Point mutations in an antibody Fv against a phosphotransferase system EIIB domain protein

The target is a phosphotransferase system EIIB component type 2/3 domain-containing protein from Chloroflexota.

Target sequence: MGKLIVVACGAGINTSTIAEDSIRERMAKEGFTDVEVKRILMADIEGYLTRTDLVMIVSMMKIFRTFDVPVIQGMPFLIGSQTEKDVLLDKIVDVVKKV

Starting Fv, numbered sequentially along each chain: VH: QVQLVQSGAEVKKPGSSVKVSCKASGGTAYIRNVGWVRQAPGQGLEWVGSVSRLFNTINYARKFQGRVTITADKSSNIAYMELTSLRFEDTAVYYCARGGYGLTSFGREPVFTGMDVWGQGTTVTVSS VL: QSALTQPPSASGSPGQSVTISCTGTYNDVGDDFRVSWYQQHAGKVPKLMIFEVSNRPSGVPDRFSGSKSGNTASLTVSGLQAEDEADYYCSSYDVNSKSFVFGGGTKLTVL

The predicted pose of the binder on its target:
Amino acid sequence: MGKLIVVACGAGINTSTIAEDSIRERMAKEGFTDVEVKRILMADIEGYLTRTDLVMIVSMMKIFRTFDVPVIQGMPFLIGSQTEKDVLLDKIVDVVKKV
Amino acid sequence: QVQLVQSGAEVKKPGSSVKVSCKASGGTAYIRNVGWVRQAPGQGLEWVGSVSRLFNTINYARKFQGRVTITADKSSNIAYMELTSLRFEDTAVYYCARGGYGLTSFGREPVFTGMDVWGQGTTVTVSS
Amino acid sequence: QSALTQPPSASGSPGQSVTISCTGTYNDVGDDFRVSWYQQHAGKVPKLMIFEVSNRPSGVPDRFSGSKSGNTASLTVSGLQAEDEADYYCSSYDVNSKSFVFGGGTKLTVL
């Protein structure tokens, strides 16, 4: 039905908002009306893994296990060049097109 | 935590077929990616193929193309691997494993990145 | 043989470091050569030791580390211990065949 992208960050940190907004903006630009972007805590990831609409994790923190959905490091949304941000957005678009 | 439980050992004759099941249980039981790996006695690990529910893709190693069918039951968290036209050299332990996902840099193609949970293995013996 | 080449054996004494190599075909995705490493003790199921070249799953001792240079990945086991004696396999996605592949395996002996 829909497609869920989660942006995971550490507690008490608002760093995922920039990534969240960038992703939403790009999804809108692509015309993807069935994509939801949700900000979550790192600790919440396990609960979201049960969801059949989950298609991707964007992590603002170090990952220390594999996940059975695509995972990208989102720090370039905060500190990266526009080229680095565009590369991440292109990867996200490509996942959304293929699910 | 999540466990993968495979069906029991099989003894088969040459030319027959075997179907091995792999059921996820515990933890978040919903498994998106299942890979199949075999190991003949005294030999190394050999990739057989995989299924992804997320991308609706099935991939087989070229060696097994035409003889293997990998499926996943959408309602029960069970994956299957069926191997047909069995030969003596198909005698092996067959493992299922949960795979992680990443993307290639150039093709942005989804690819396995690591198999973190393994089933206990299913011994298939092909003997006349 | 395999698209991933490993030495068939490696050895070291307790406390030393041992490096196991895994060389892929160069040809078309240099930066996409992302290797996983598995440890398998005799009679046991494989265990994921390293994923995505250098990431160590929780519960794997930090004396196991991974790296790569070009199309060669390396698993380094420092502070070698007797229980490190096992078979070690690398694996990677092969873009040409659109399939996962394993190296032939390296038997690590602790002297």

All structures and effects on binding are computed by a prediction model, not measured.

The first variant takes the starting Fv as the template and changes VH Leu54 to Gln (CDR-H2) and VL Phe51 to Ser (framework). It ranks far lower. VH Leu54 rests against target Val55, Val69, Pro70 and Val99, whereas Gln keeps only Val55 and adds a backbone hydrogen bond. VL Ser51 trades packing along target Phe64 to Thr66 for a hydrogen bond to Thr66. The polar contacts apparently cannot replace the lost packing.

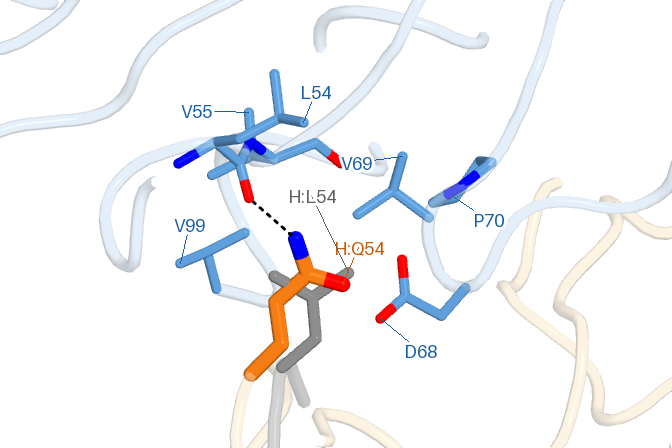
VH Leu54 to Gln near target Val55, Val69, Pro70 and Val99, with the old side chain gray, the new orange and the target blue. Each close-up shows one of several predicted models, with close polar atoms joined by dashes; the text follows the consensus of the predictions, so the two can differ.

VH Phe55 to Ala (CDR-H2) with VH Glu109 to Leu (CDR-H3) is expected to reduce affinity sharply. The ring covers target Pro70, Val95, Lys98 and Val99, while Ala only grazes Lys98. VH position 109 is peripheral in both forms, so the uncovered hydrophobic surface is the likelier cause.

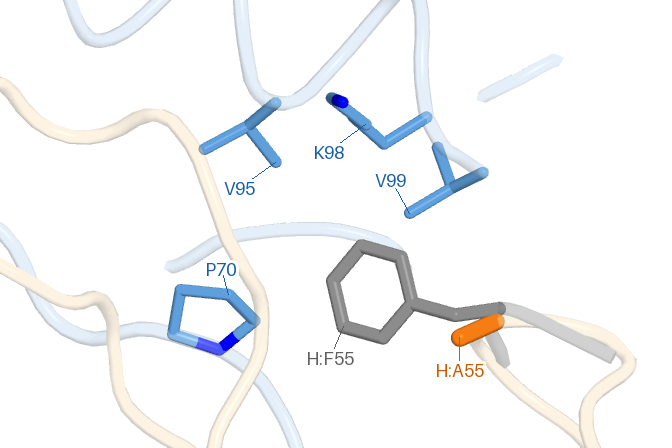
VH Phe55 to Ala with target Pro70, Val95, Lys98 and Val99.

VH Gly99 to Ala with VH Arg108 to Gly, both in CDR-H3, leaves the ranking about unchanged, and the template stays. Contacts from VH Arg108 to target Asp94 and Lys98 give way to hydrogen bonds from VH Thr28 to target Glu46 and VH Ser105 to target Lys91, which may compensate.

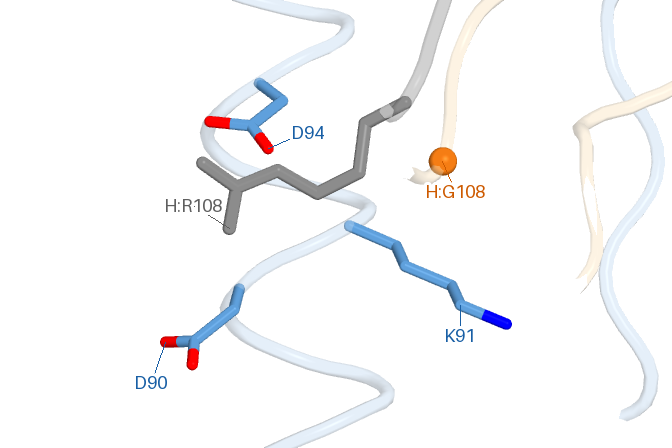
VH Arg108 to Gly beside target Asp90, Lys91 and Asp94.

VH Tyr30 to Thr (CDR-H1) with VH Leu54 to Asn is computed to be strongly unfavorable. Thr loses the packing on target Thr52, and the polar Asn merely brushes the patch that Leu covered. Either loss could contribute.

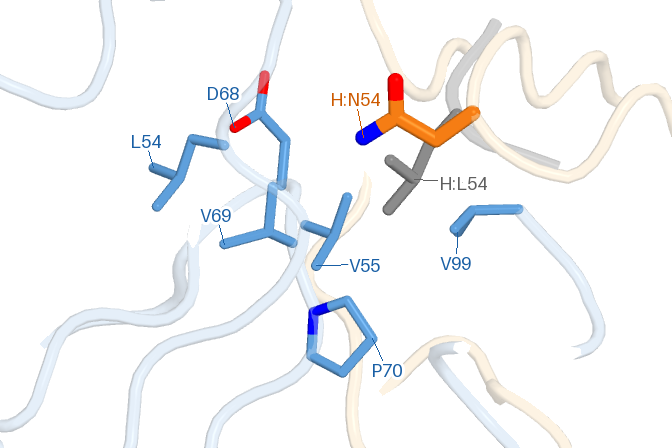
VH Leu54 to Asn facing target Val55, Val69, Pro70 and Val99.

With VH Leu54 to Ile and VH Gly107 to Asp (CDR-H3), the Fv ranks lower. Ile retains the three target valines but misses Pro70, suggesting that shape matters as well as hydrophobicity. VH Asp107 finds no stable partner.

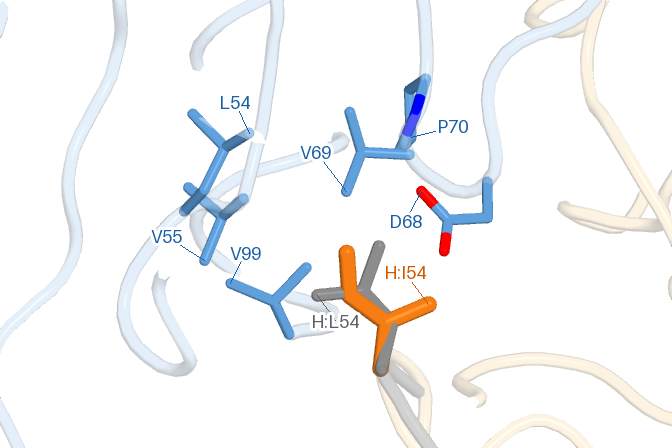
VH Leu54 to Ile among target Val55, Val69, Pro70 and Val99.

VH Gly100 to Ala with VH Leu103 to Glu, both in CDR-H3, is expected to enhance affinity and becomes the template. VH position 103 leaves target Val95 for Lys62, Val71 and Gln73, hydrogen bonding to Gln73 and the Ile63 backbone. VH Thr104 now pairs with the backbone of target Val71, and VH Pro110 takes over Val95. Since VH Ala100 makes little contact, the loop's new polar anchoring plausibly explains the gain, although neither mutation is tested alone.

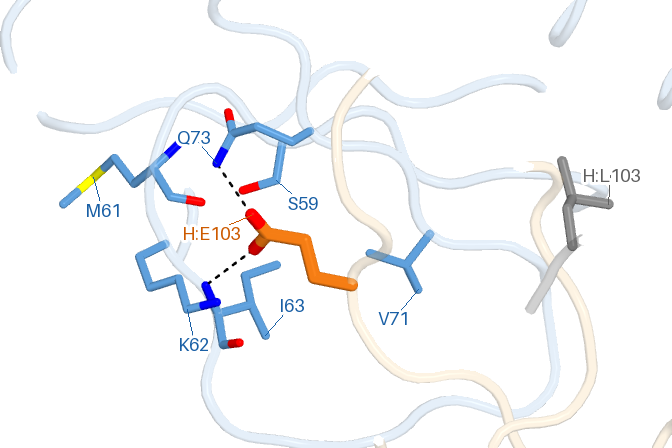
VH Leu103 to Glu near target Lys62, Ile63, Val71 and Gln73, with the old binder superposed on the new pose.

The pair VH Arg32 to Asn (CDR-H1) and VH Tyr101 to Trp (CDR-H3) is expected to hurt. Arg forms a salt bridge with target Asp68 and hydrogen bonds to the Leu49 and Arg51 backbones; the shorter, neutral Asn reaches only Asp68. Trp preserves the contacts of Tyr, so suspicion falls mainly on the lost arginine.

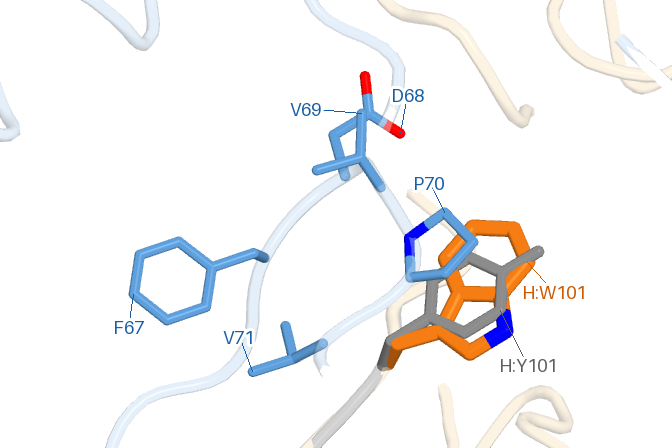
VH Tyr101 to Trp alongside target Phe67, Asp68, Val69 and Pro70.

VH Gly99 to Ser with VH Tyr101 to Glu makes binding much less likely, by the model. Glu keeps the main-chain hydrogen bond to target Phe67 and the packing on Asp68, Val69 and Pro70, but a carboxylate probably suits this acidic and nonpolar surface poorly. VH Glu103 also loses target Lys62 and Ile63.

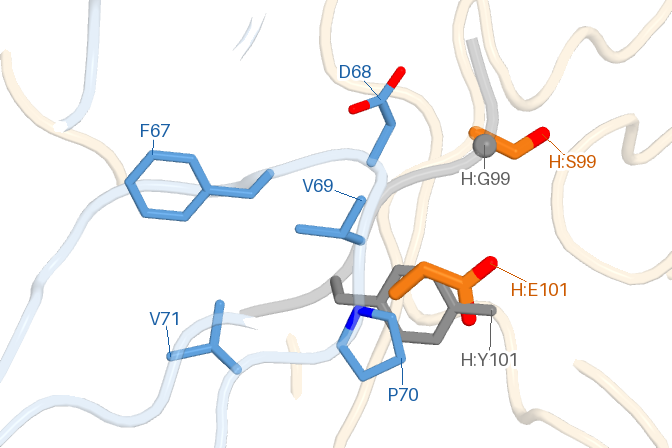
VH Gly99 to Ser and Tyr101 to Glu beside target Phe67 through Val71.

VH Thr104 to Val with VH Ser105 to Asp, in CDR-H3, ranks higher and is carried forward. Val exchanges a hydroxyl for a methyl group, packs against target Ile72 and makes main-chain hydrogen bonds to both Val71 and Gln73, as if extending the target's sheet. VH Asp105 touches only lightly. Nearby, VH Phe106 gains target Leu88, and VH Glu109 forms a salt bridge with target Lys98.

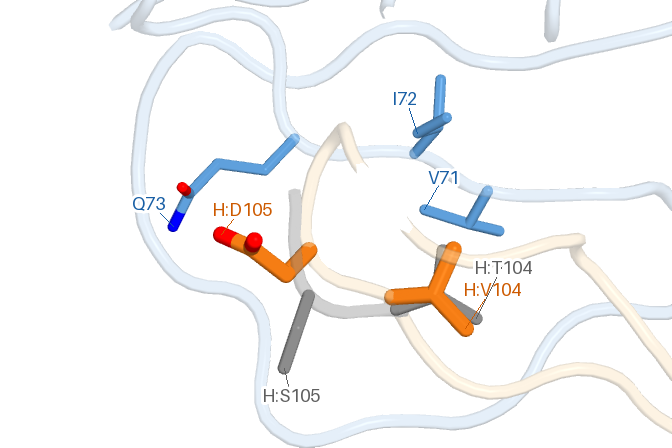
VH Thr104 to Val and Ser105 to Asp along target Val71, Ile72 and Gln73.

Combining VH Tyr101 to Ile with VH Pro110 to Leu (CDR-H3) is computed to be unfavorable. Ile keeps the same partners, while Leu holds target Val95 but swaps Pro70 for Lys98. VH Glu103 loses target Lys62 and Ile63, perhaps because the ring or the rigid proline helps position the loop.

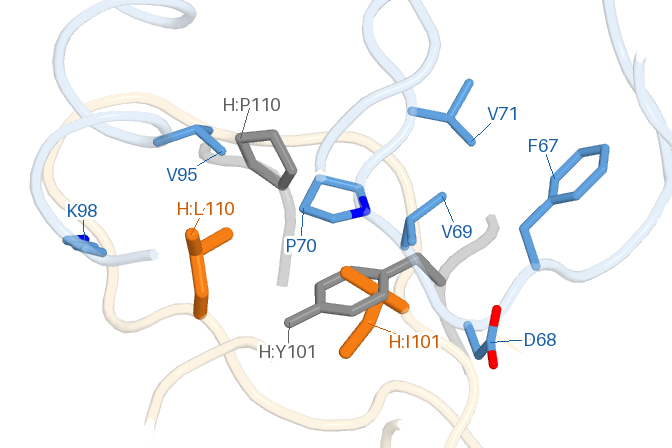
VH Tyr101 to Ile and Pro110 to Leu with target Phe67 through Val71, Val95 and Lys98.

VH Tyr101 to Phe with VL Asn55 to Glu (CDR-L2) is expected to help, and this variant becomes the template. VL Asn55 only skims target Phe64, whereas Glu forms a salt bridge with Lys62. Phe retains the contacts of Tyr, so the charge pair is the more visible explanation. The gain comes despite VH Phe55 slipping off target Pro70 and Val95.

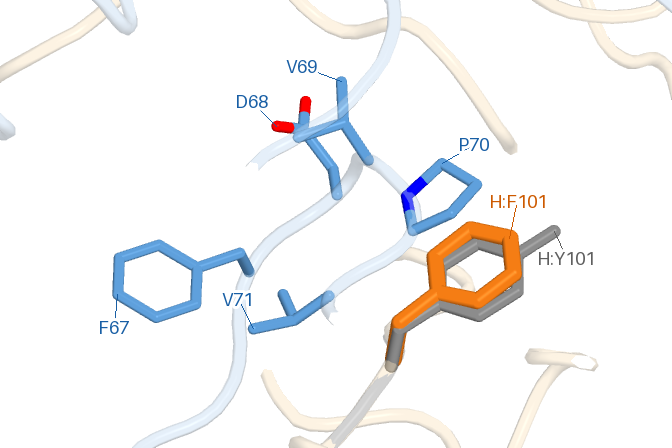
VH Tyr101 to Phe against target Phe67, Asp68, Val69 and Pro70.

The reversions VH Phe101 to Tyr and VH Val104 to Thr rank lower together. Thr keeps both main-chain bonds but loses the packing on target Ile72, and Tyr has the same partners as Phe. At least one of these positions thus seems better without a hydroxyl.

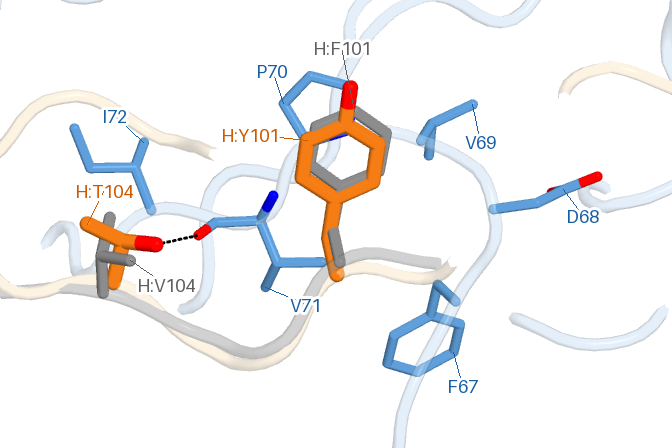
VH Phe101 to Tyr and Val104 to Thr along target Phe67 through Ile72.

VH Leu54 to Tyr with VL Phe51 to Arg is expected to reduce affinity greatly. Tyr keeps all four partners of Leu and adds a hydrogen bond, but its bulk may displace VH Phe55, which loses target Val99. VL Arg51 stops packing on target Arg65, possibly through charge repulsion.

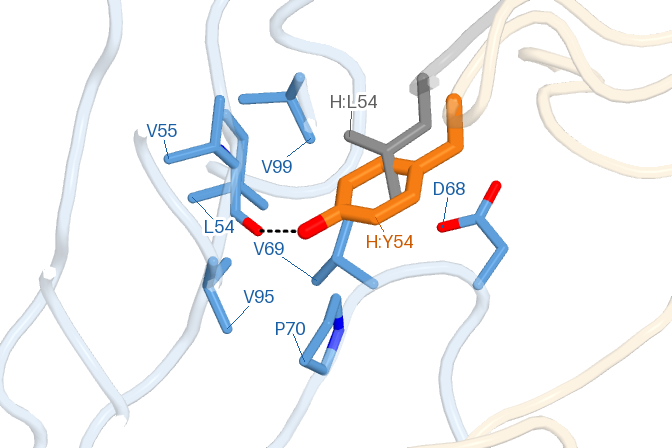
VH Leu54 to Tyr with target Val55, Val69, Pro70 and Val99.

For VH Arg32 to Gln with VH Ala100 to Ile, the computed effect is strongly unfavorable. Gln forfeits the salt bridge to target Asp68 and the bonds to Leu49 and Arg51. Ile gains target Thr66, but VH Asp116 and Arg98 lose packing, which may reflect crowding.

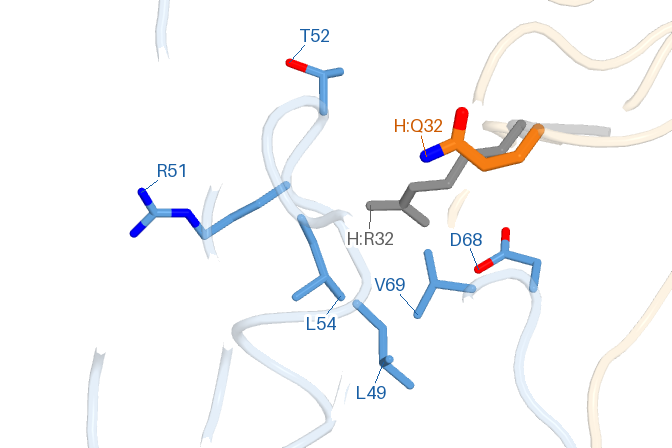
VH Arg32 to Gln near target Leu49, Arg51, Asp68 and Val69.

VH Leu54 to Ala with VH Arg108 to Val ranks far lower. Ala appears too short to cover the target's valine patch, and the salt bridges from VH Glu103 and Glu109 also disappear. VH position 108 makes little contact either way, which points to the missing leucine.

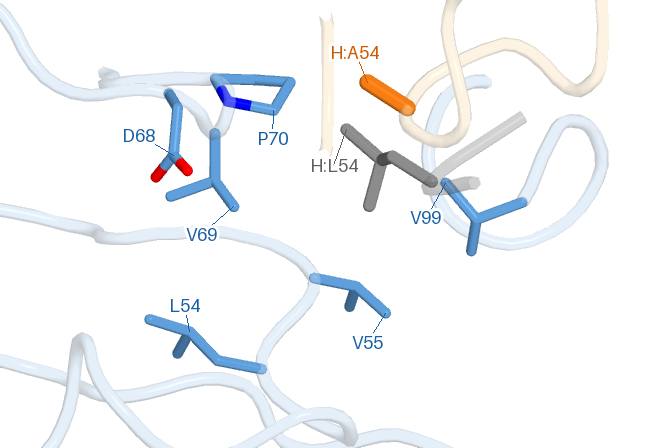
VH Leu54 to Ala opposite target Val55, Val69, Pro70 and Val99.

The best design carries VH Ala100, Phe101, Glu103, Val104 and Asp105 with VL Glu55. It ranks far above the starting Fv, and its interface is predicted with confidence.

Final Fv: VH: QVQLVQSGAEVKKPGSSVKVSCKASGGTAYIRNVGWVRQAPGQGLEWVGSVSRLFNTINYARKFQGRVTITADKSSNIAYMELTSLRFEDTAVYYCARGAFGEVDFGREPVFTGMDVWGQGTTVTVSS VL: QSALTQPPSASGSPGQSVTISCTGTYNDVGDDFRVSWYQQHAGKVPKLMIFEVSERPSGVPDRFSGSKSGNTASLTVSGLQAEDEADYYCSSYDVNSKSFVFGGGTKLTVL

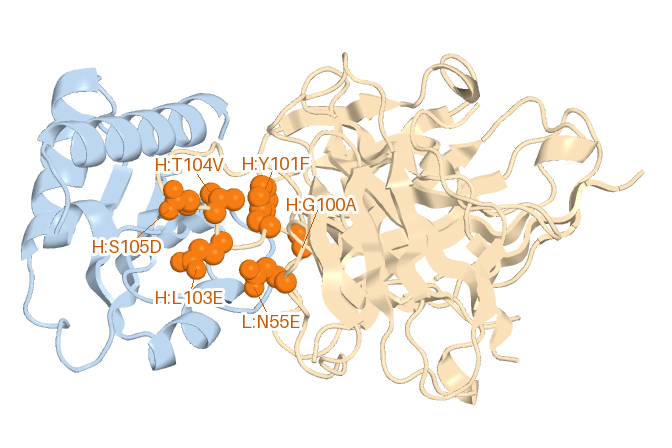
The final complex, with the target pale blue, the Fv pale orange and mutated side chains as orange spheres.

The predictions favor hydrophobic cover of target Val55, Val69, Pro70 and Val99 by VH Leu54 and Phe55, and the reach and charge of VH Arg32 at target Asp68. In CDR-H3, they favor Phe101 on target Asp68 to Pro70, Val104 paired with the Val71 to Gln73 strand, and Pro110 on Pro70 and Val95. Acidic side chains suit the target's lysines, with VH Glu103 and VL Glu55 at Lys62 and VH Glu109 at Lys98. The predictions argue against polar, smaller, bulkier or β-branched replacements for VH Leu54, neutral amides at VH 32, an acid at VH 101, and removal of the rings at VH 55 or VL 51. Because every variant carries two mutations, these preferences for individual positions remain inferences.